Biochemist: The target is a DUF5615 domain-containing protein from Terriglobia.

Target sequence: MRARLLADADLRYGIVRGLRRREPTVDFQPSQRLIADGVEDPDVLALAAGLERVLVSHDFRTMPGHFYRFLEFRQSPGVILIPQMMPIGQAVEELQMAWACKEAEEFRNQITYLPL

Starting binder: MRIEDFNPEQSAKAGKALEKIKRKMKEAGLGGEEISAEELTFSYKLAVVSEKYFDKYLKYWLKRKKQ

Co-folded model of the target and the binder:
């Protein structure tokens, strides 16, 4: 089963659009509306877990700490981290590699750092 | 990494990947199907990075084409 994805509020939209174009069957939810209700990083992890979606984020600085604290109490579908400075084309290719080559369960309870 | 920058070893891996794609498509009854230049480029990059990931992608791609 392919992972269902949730875009963190700060994820460059070109990445979402690019993956959808390359892989039209991907279930990739933009989180703009959901996060606009004042949801913080720990709450975003809870949201992603409740939706059974892998969170895709640029937040290398604080997300790892929040994620490992989250795992002390709950299981997670996982997190994929993409460097902010990675060119959009490369980011789409790296995300496609992770998404197409891994089952949803292979993301569970871990951070997947791109590039692979 | 761009295909035009492949060294001879990477180019050989891409050639083997193409041969495997053609063979697996024929075995799956998809000999009349096309694979786009973009999908081929992506497959070559995968084959260079990891034969395991390339094999997983090819399996996924073939399944999608049969649907």
């Amino acid at each position: 089963m392919r992972a269902r994805l949730l875009a963190d509020a700060d994820l460059r939209y070109g990445i979402v659009r690019g993956l959808r174009r390359r892989e039209p069957t991907v279930d990739f939810q933009p989180s703009q509306r959901l996060i606009a209700d004042g949801v913080e990083d720990p709450d975003v992890l809870a949201l992603a877990a409740g939706l059974e979606r892998v969170l895709v984020s640029h937040d290398f600085r604080t997300m790892p700490g929040h994620f490992y604290r989250f795992l002390e109490f709950r299981q997670s579908p996982g997190v994929i981290l993409i460097p902010q400075m990675m060119p959009i084309g490369q980011a789409v290719e790296e995300l496609q590699m992770a998404w197409a080559c891994k089952e949803a369960e292979e993301f569970r309870n871990q951070i997947t750092y791109l590039p692979l | 990494m761009r295909i035009e920058d492949f060294n001879p070893e990477q180019s050989a891996k891409a050639g083997k990947a193409l041969e495997k794609i053609k063979r697996k498509m024929k075995e799956a009854g998809l000999g009349g199907e096309e694979i786009s230049a973009e999908e081929l480029t992506f497959s070559y990059k995968l084959a260079v990075v990891s034969e395991k990931y390339f094999d997983k992608y090819l399996k996924y791609w073939l399944k999608r084409k049969k649907q």

Structural biologist: Every structure and binding outcome here is a model's prediction, not a measurement.

Biochemist: With Phe42Tyr, Tyr57Glu and Tyr60His in the binder, is predicted binding stronger or weaker?

Structural biologist: Much weaker, with no reliable pose. Originally, Phe42 rests on the target's Gln96 and Met97, and Tyr57 on its Ala100. Tyr60 lies against the target's Arg2, Glu23, Trp99 and Ala100, hydrogen-bonding to Glu23. More polar replacements may suit this largely nonpolar patch poorly.

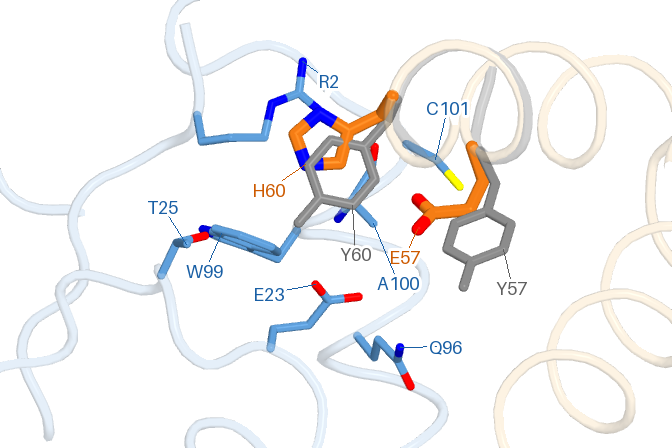
Tyr60His and Tyr57Glu are overlaid on the earlier pose, old side chains gray and new ones orange, with target residues including Glu23, Trp99 and Ala100 in blue. Throughout, dashed lines are the polar contacts of just the one model drawn; only those that persist from model to model count as bonds in the text.

Biochemist: Does a design with Phe42Leu, Tyr57His and Arg64His outperform the starting one in predicted binding?

Structural biologist: No, it falls far short, and its placement is uncertain. Mostly uncharged histidine is a poor substitute in Arg64's salt bridge to the target's Glu23, and the other changes shrink packing side chains. Any of them could be responsible.

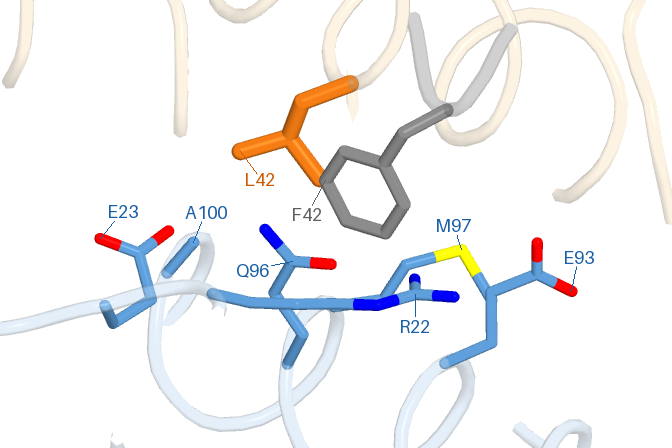
Phe42Leu is shown near the target's Gln96, Met97 and Ala100.

Biochemist: Which way, if any, would Phe42Leu, Tyr53Phe and Tyr60His move predicted binding?

Structural biologist: Sharply downward, without a dependable pose. Binder Tyr53 normally leans on the target's Cys101 and Leu116. Phenylalanine keeps that ring, so I suspect the smaller residues at 42 and 60, though neither is isolated.

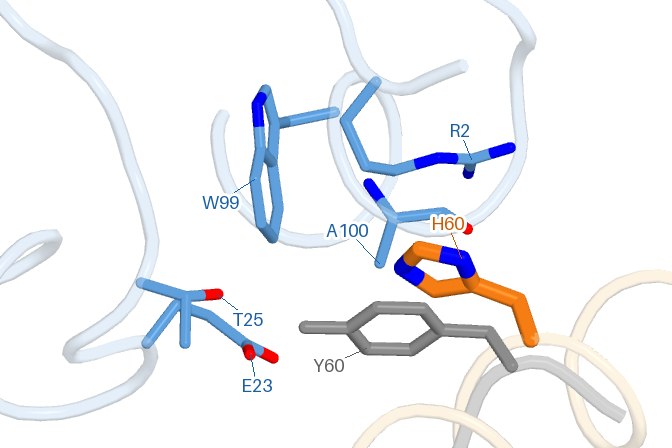
Tyr60His is overlaid on the earlier pose near the target's Arg2, Glu23 and Trp99.

Biochemist: Is binding predicted to be stronger or weaker with Glu38Gly, Tyr53Val and Tyr60Arg?

Structural biologist: Weaker, and the binder sits differently. Glycine gives up Glu38's salt bridges to the target's Arg21 and Arg22. Val53 touches the target's Met97 instead of Cys101 and Leu116, while Arg60 pairs with its Glu94. That new pairing apparently cannot repay the losses.

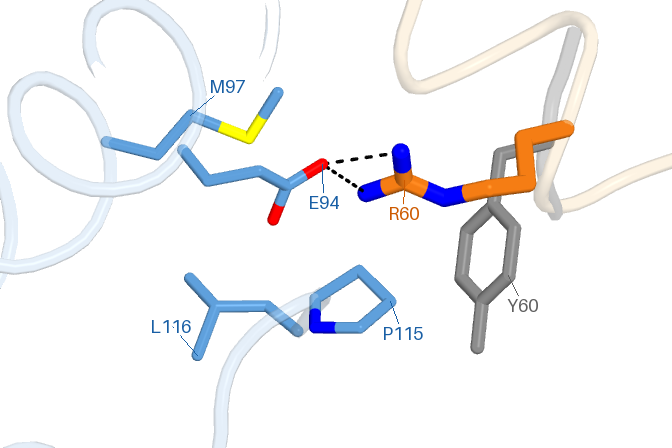
Tyr60Arg is shown near the target's Glu94 and Met97, with the old binder laid onto the new pose.

Biochemist: Do Glu38Asp, Phe42Ser and Lys45Tyr beat the starting design in the predictions?

Structural biologist: No, they do far worse, and the model cannot place the binder reliably. On the second helix, tyrosine cannot reproduce Lys45's salt bridge to the target's Glu93. Serine also removes the ring at 42, and aspartate shortens the acid's reach at 38.

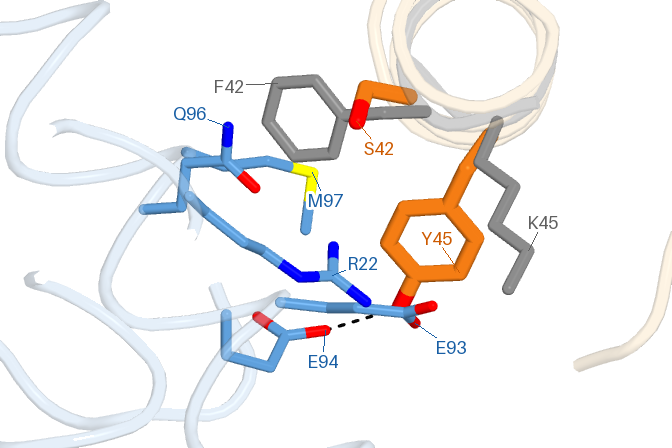
Phe42Ser and Lys45Tyr are shown near the target's Glu93, Gln96 and Met97.

Biochemist: Where would Glu38Asp, Leu46Phe and Tyr57Leu take predicted binding?

Structural biologist: Steeply down, with no trustworthy pose. Binder Leu46 fits against the target's Met97 and Cys101, where phenylalanine may be too bulky. Leucine at 57 stays hydrophobic but lacks the flat ring that meets the target's Ala100.

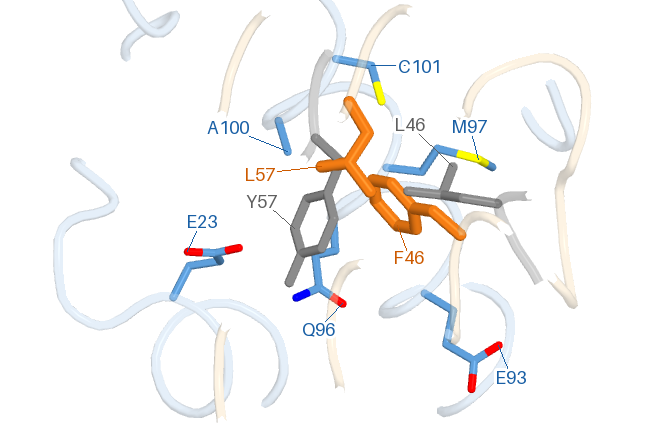
Leu46Phe and Tyr57Leu are shown near the target's Met97, Ala100 and Cys101.

Biochemist: Stronger or weaker predicted binding for Glu38Met, Tyr53Phe and Tyr57Val?

Structural biologist: Far weaker, and no convincing complex forms. Methionine cannot make salt bridges with the target's arginines, and valine is much shorter than Tyr57. Hydrophobic character alone seems insufficient here.

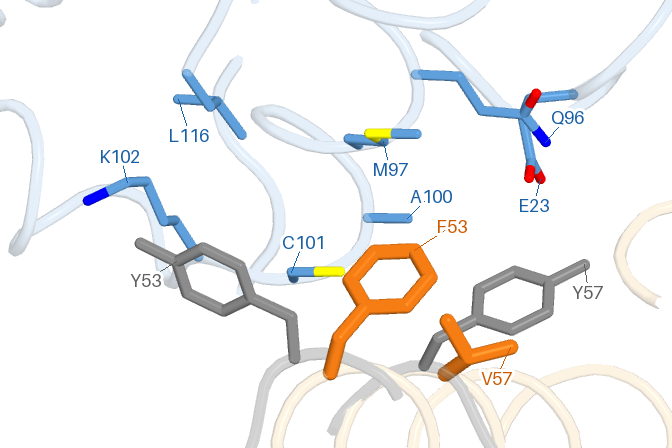
Tyr53Phe and Tyr57Val are overlaid on the earlier pose near the target's Ala100, Cys101 and Leu116.

Biochemist: Is a design with Glu38Ser, Leu46Met and Tyr60His expected to outbind the starting one?

Structural biologist: No, it underperforms badly, leaving the pose unresolved. Methionine is a mild substitute for leucine, but serine removes the charge at 38, and histidine may not span Tyr60's site between the target's Glu23 and Trp99.

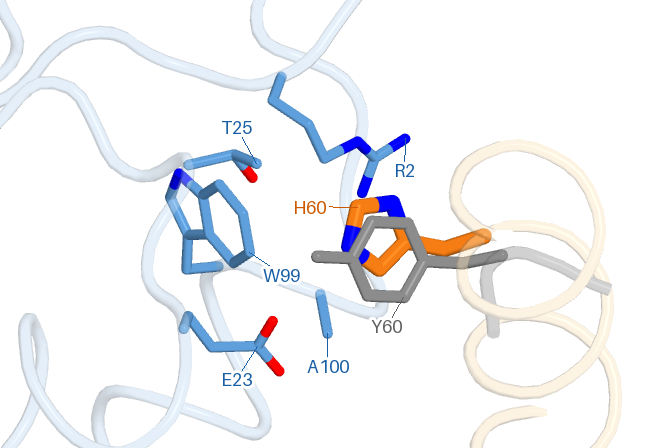
Tyr60His is shown near the target's Arg2, Glu23 and Trp99.

Biochemist: In what direction do Phe42Arg, Lys45Tyr and Tyr53Trp shift predicted binding?

Structural biologist: Far downward, with no credible placement. Arginine brings charge where Phe42 covers the target's Met97, tyrosine removes the partner for its Glu93, and tryptophan adds bulk beside its Cys101. Their effects cannot be separated.

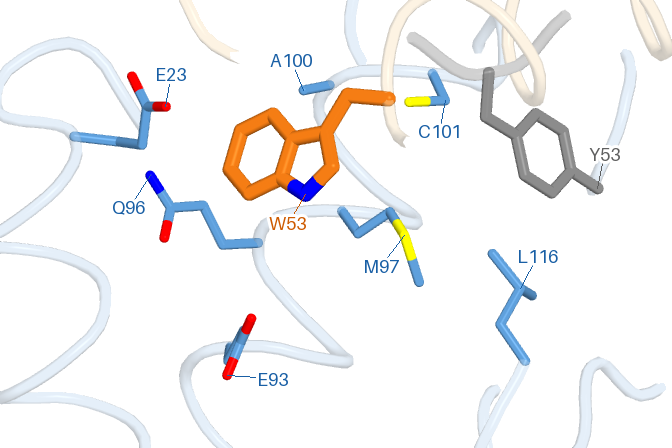
Tyr53Trp is shown near the target's Met97, Cys101 and Leu116.

Biochemist: Do Phe42Ile, Tyr57Asn and Arg64Gln make modelled binding stronger or weaker?

Structural biologist: Much weaker, and the binder finds no clear position. The rings facing the target's Met97 and Ala100 disappear, along with the charge that pairs with its Glu23. That may simply remove too much support at once.

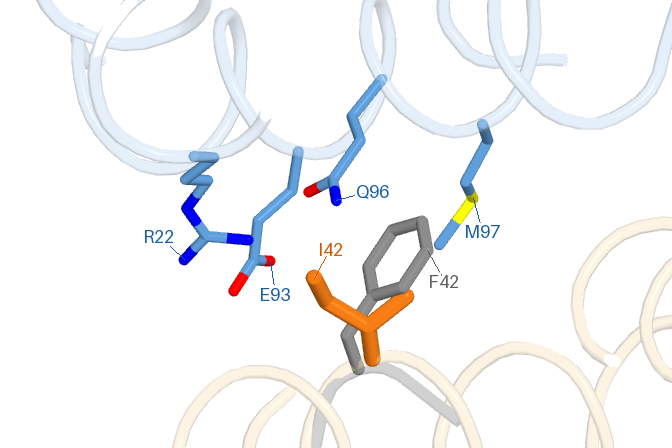
Phe42Ile is overlaid on the earlier pose near the target's Gln96 and Met97.

Biochemist: Do Tyr53Trp, Lys56Arg and Tyr60Trp improve on the starting design's predicted binding?

Structural biologist: No, they underperform. Trp53 still meets the target's Cys101 and Leu116. Arg56 keeps the lysine's salt bridge to the target's Glu106 and hydrogen bond to its Cys101 backbone, but stops packing against Cys101. Trp60 retains only the target's Trp99, so larger side chains here bring no extra contact.

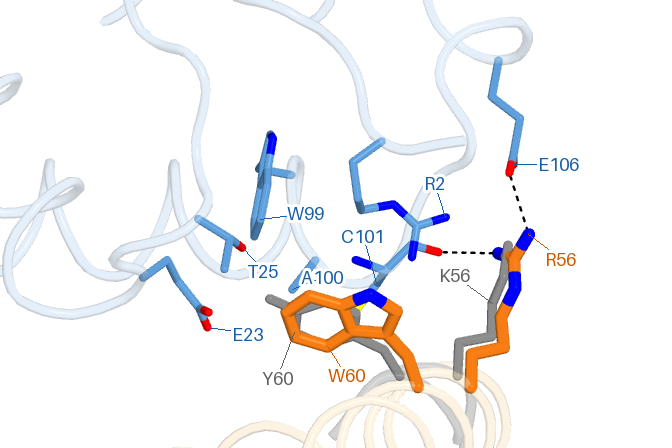
Tyr60Trp and Lys56Arg are shown near the target's Trp99, Cys101 and Glu106.

Biochemist: Which way does predicted binding go with Phe42Lys, Lys56Arg and Tyr60Gln?

Structural biologist: A long way down, with no settled pose. Arg56 keeps its polar contacts in the previous design, so replacing the rings that lie on the target's Met97 and Trp99 with flexible, polar chains seems the likelier cause.

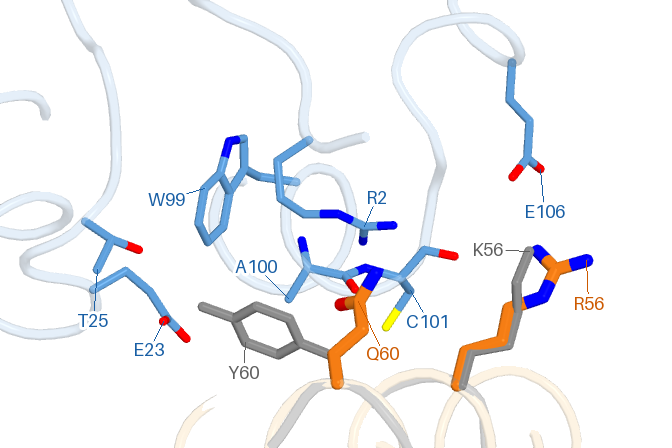
Tyr60Gln and Lys56Arg are overlaid on the earlier pose near the target's Glu23, Trp99 and Glu106.

Biochemist: Are Thr41Glu, Ser43Ala and Tyr60Ile predicted to strengthen or weaken binding?

Structural biologist: Weaken it greatly, leaving the placement in doubt. Binder Thr41 and Ser43 have no lasting target contacts to lose. Isoleucine cannot supply Tyr60's hydrogen bond to the target's Glu23, which may matter in this setting. The starting design remains the best design so far.

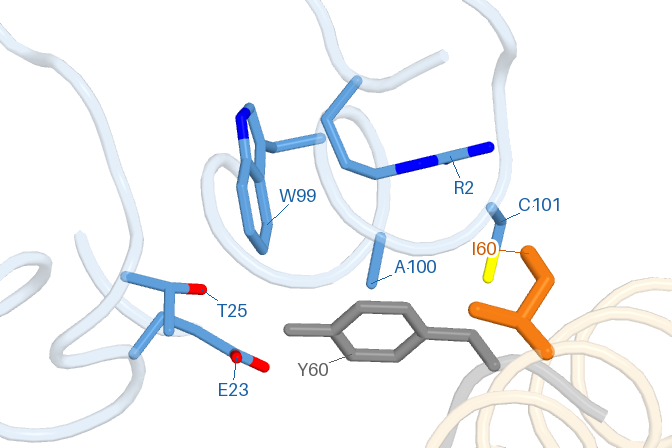
Tyr60Ile is shown near the target's Glu23, Trp99 and Ala100.

Biochemist: Does a design with Val49Arg, Tyr60Ile and Arg64Glu surpass it in predicted binding?

Structural biologist: Yes, by a wide margin, and the pose shifts. Val49 makes no steady contact, whereas Arg49 forms a salt bridge with the target's Glu94 and lies along its Met97. Ile60 nestles against the target's Arg2, Cys101, Lys102 and Glu103. Reversing the charge at 64 swaps the target partner from Glu23 to Arg2.

Binder Phe42 also gains the target's Ala100, Tyr53 gains Met97, and Lys63 pairs with Glu103, while Glu38 leaves Arg21 and Arg22. Since Ile60 also appears in the previous design, its value probably depends on its companions, perhaps because the new charges favor the shifted pose. All three changes carry forward.

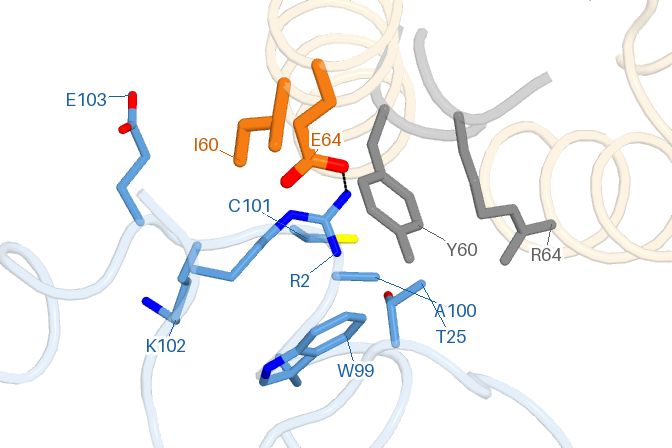
Tyr60Ile and Arg64Glu are shown near the target's Arg2, Cys101, Lys102 and Glu103.

Biochemist: From there, how would Phe42Leu, Tyr57Arg and Ile60Asp move predicted binding?

Structural biologist: Sharply downward, and the pose becomes unreliable. Aspartate replaces isoleucine's nonpolar packing with an acid near the target's Glu103, which might repel it. Both rings touching the target's Ala100 go too. These changes are dropped.

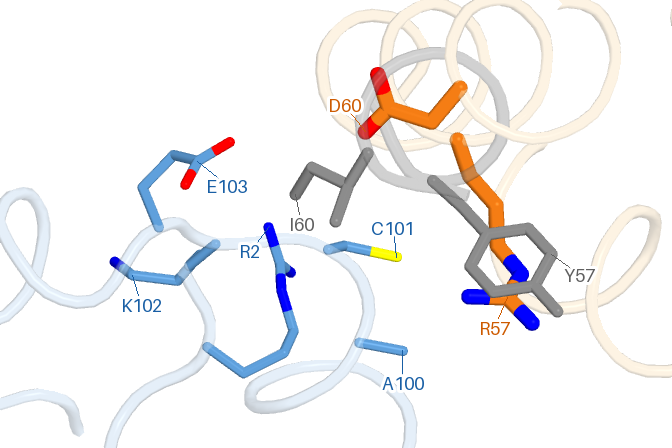
Ile60Asp and Tyr57Arg are shown near the target's Ala100, Cys101 and Glu103.

Biochemist: With Ser43Ala, Tyr44Gln and Leu46Val, is predicted binding stronger or weaker than for the best design so far?

Structural biologist: Stronger, so these changes stay. Binder positions 43 and 44 make no steady target contact before or after. Val46 keeps the target's Cys101 but releases Met97, and binder Tyr57 now reaches Cys101 too. The smaller valine may let the helices settle, and alanine favors helix formation, but the contacts do not single out a cause.

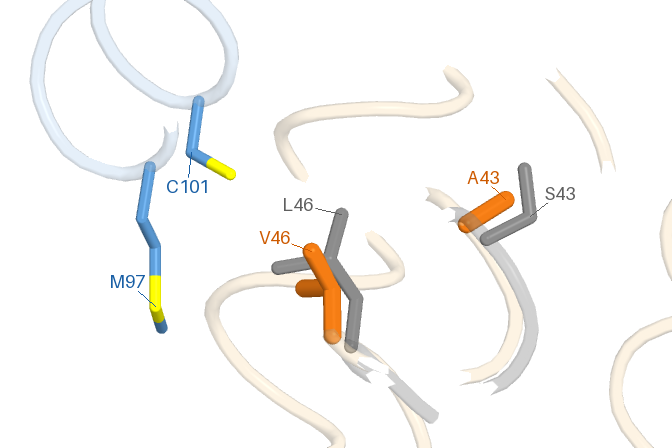
Leu46Val and Ser43Ala are shown with the target's Met97 and Cys101.

Biochemist: Do Ser11Arg, Lys13Ile and Lys24Ala outperform that design in predicted binding?

Structural biologist: No, the two perform about alike, and the changes are not kept. These first-helix positions have no steady target contact in either design. Binder Arg49 loses a hydrogen bond to the target's Leu116 backbone, and Lys56 its packing against Cys101, with little apparent cost.

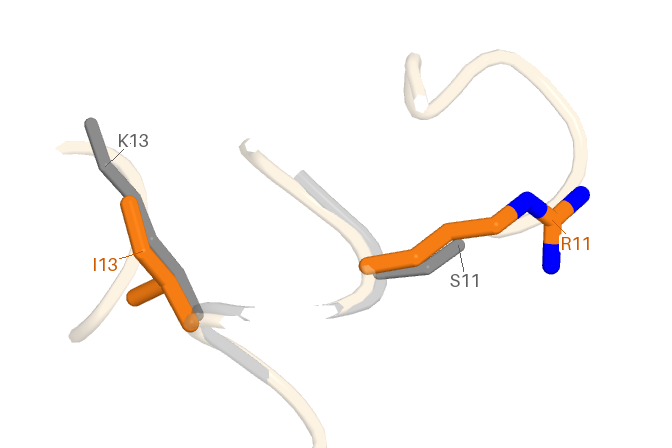
Ser11Arg and Lys13Ile are shown with no target residue close enough to draw.

Biochemist: Which design is best overall?

Structural biologist: The one carrying Ser43Ala, Tyr44Gln, Leu46Val, Val49Arg, Tyr60Ile and Arg64Glu. It is predicted to bind far better than the start, with a confidently modelled interface.

Final binder: MRIEDFNPEQSAKAGKALEKIKRKMKEAGLGGEEISAEELTFAQKVAVRSEKYFDKYLKIWLKEKKQ

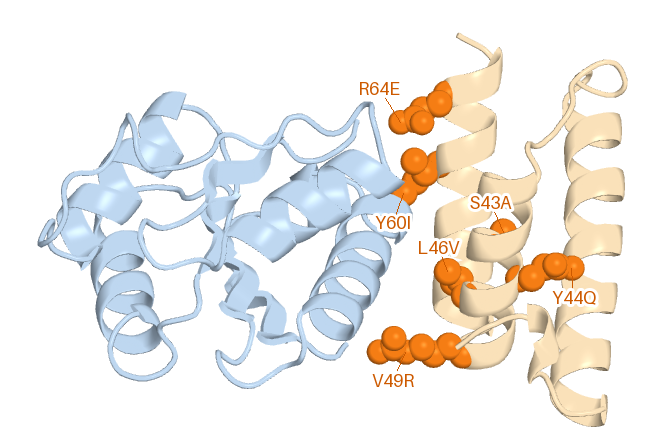
The final complex shows the target in pale blue, the binder in pale orange and the changed side chains as orange spheres.

Biochemist: What does this target want from a binder?

Structural biologist: The predictions favor nonpolar cover from the binder's second and third helices over the target's Met97, Ala100 and Cys101. That means aromatic rings at 42, 53 and 57, a compact valine at 46, and isoleucine at 60 in the shifted pose. Around that core they favor matched charges: binder Arg49 with target Glu94, Lys56 with Glu106, Lys63 with Glu103, and Glu64 with Arg2.

They argue against replacing Phe42 or Tyr57, since every design that does so fares far worse, and against an acid at 60. Extra bulk at 53 and 60 brings no predicted gain, nor do the first-helix changes tried. Because changes always come in groups, these preferences are best read as a combination suited to one pose.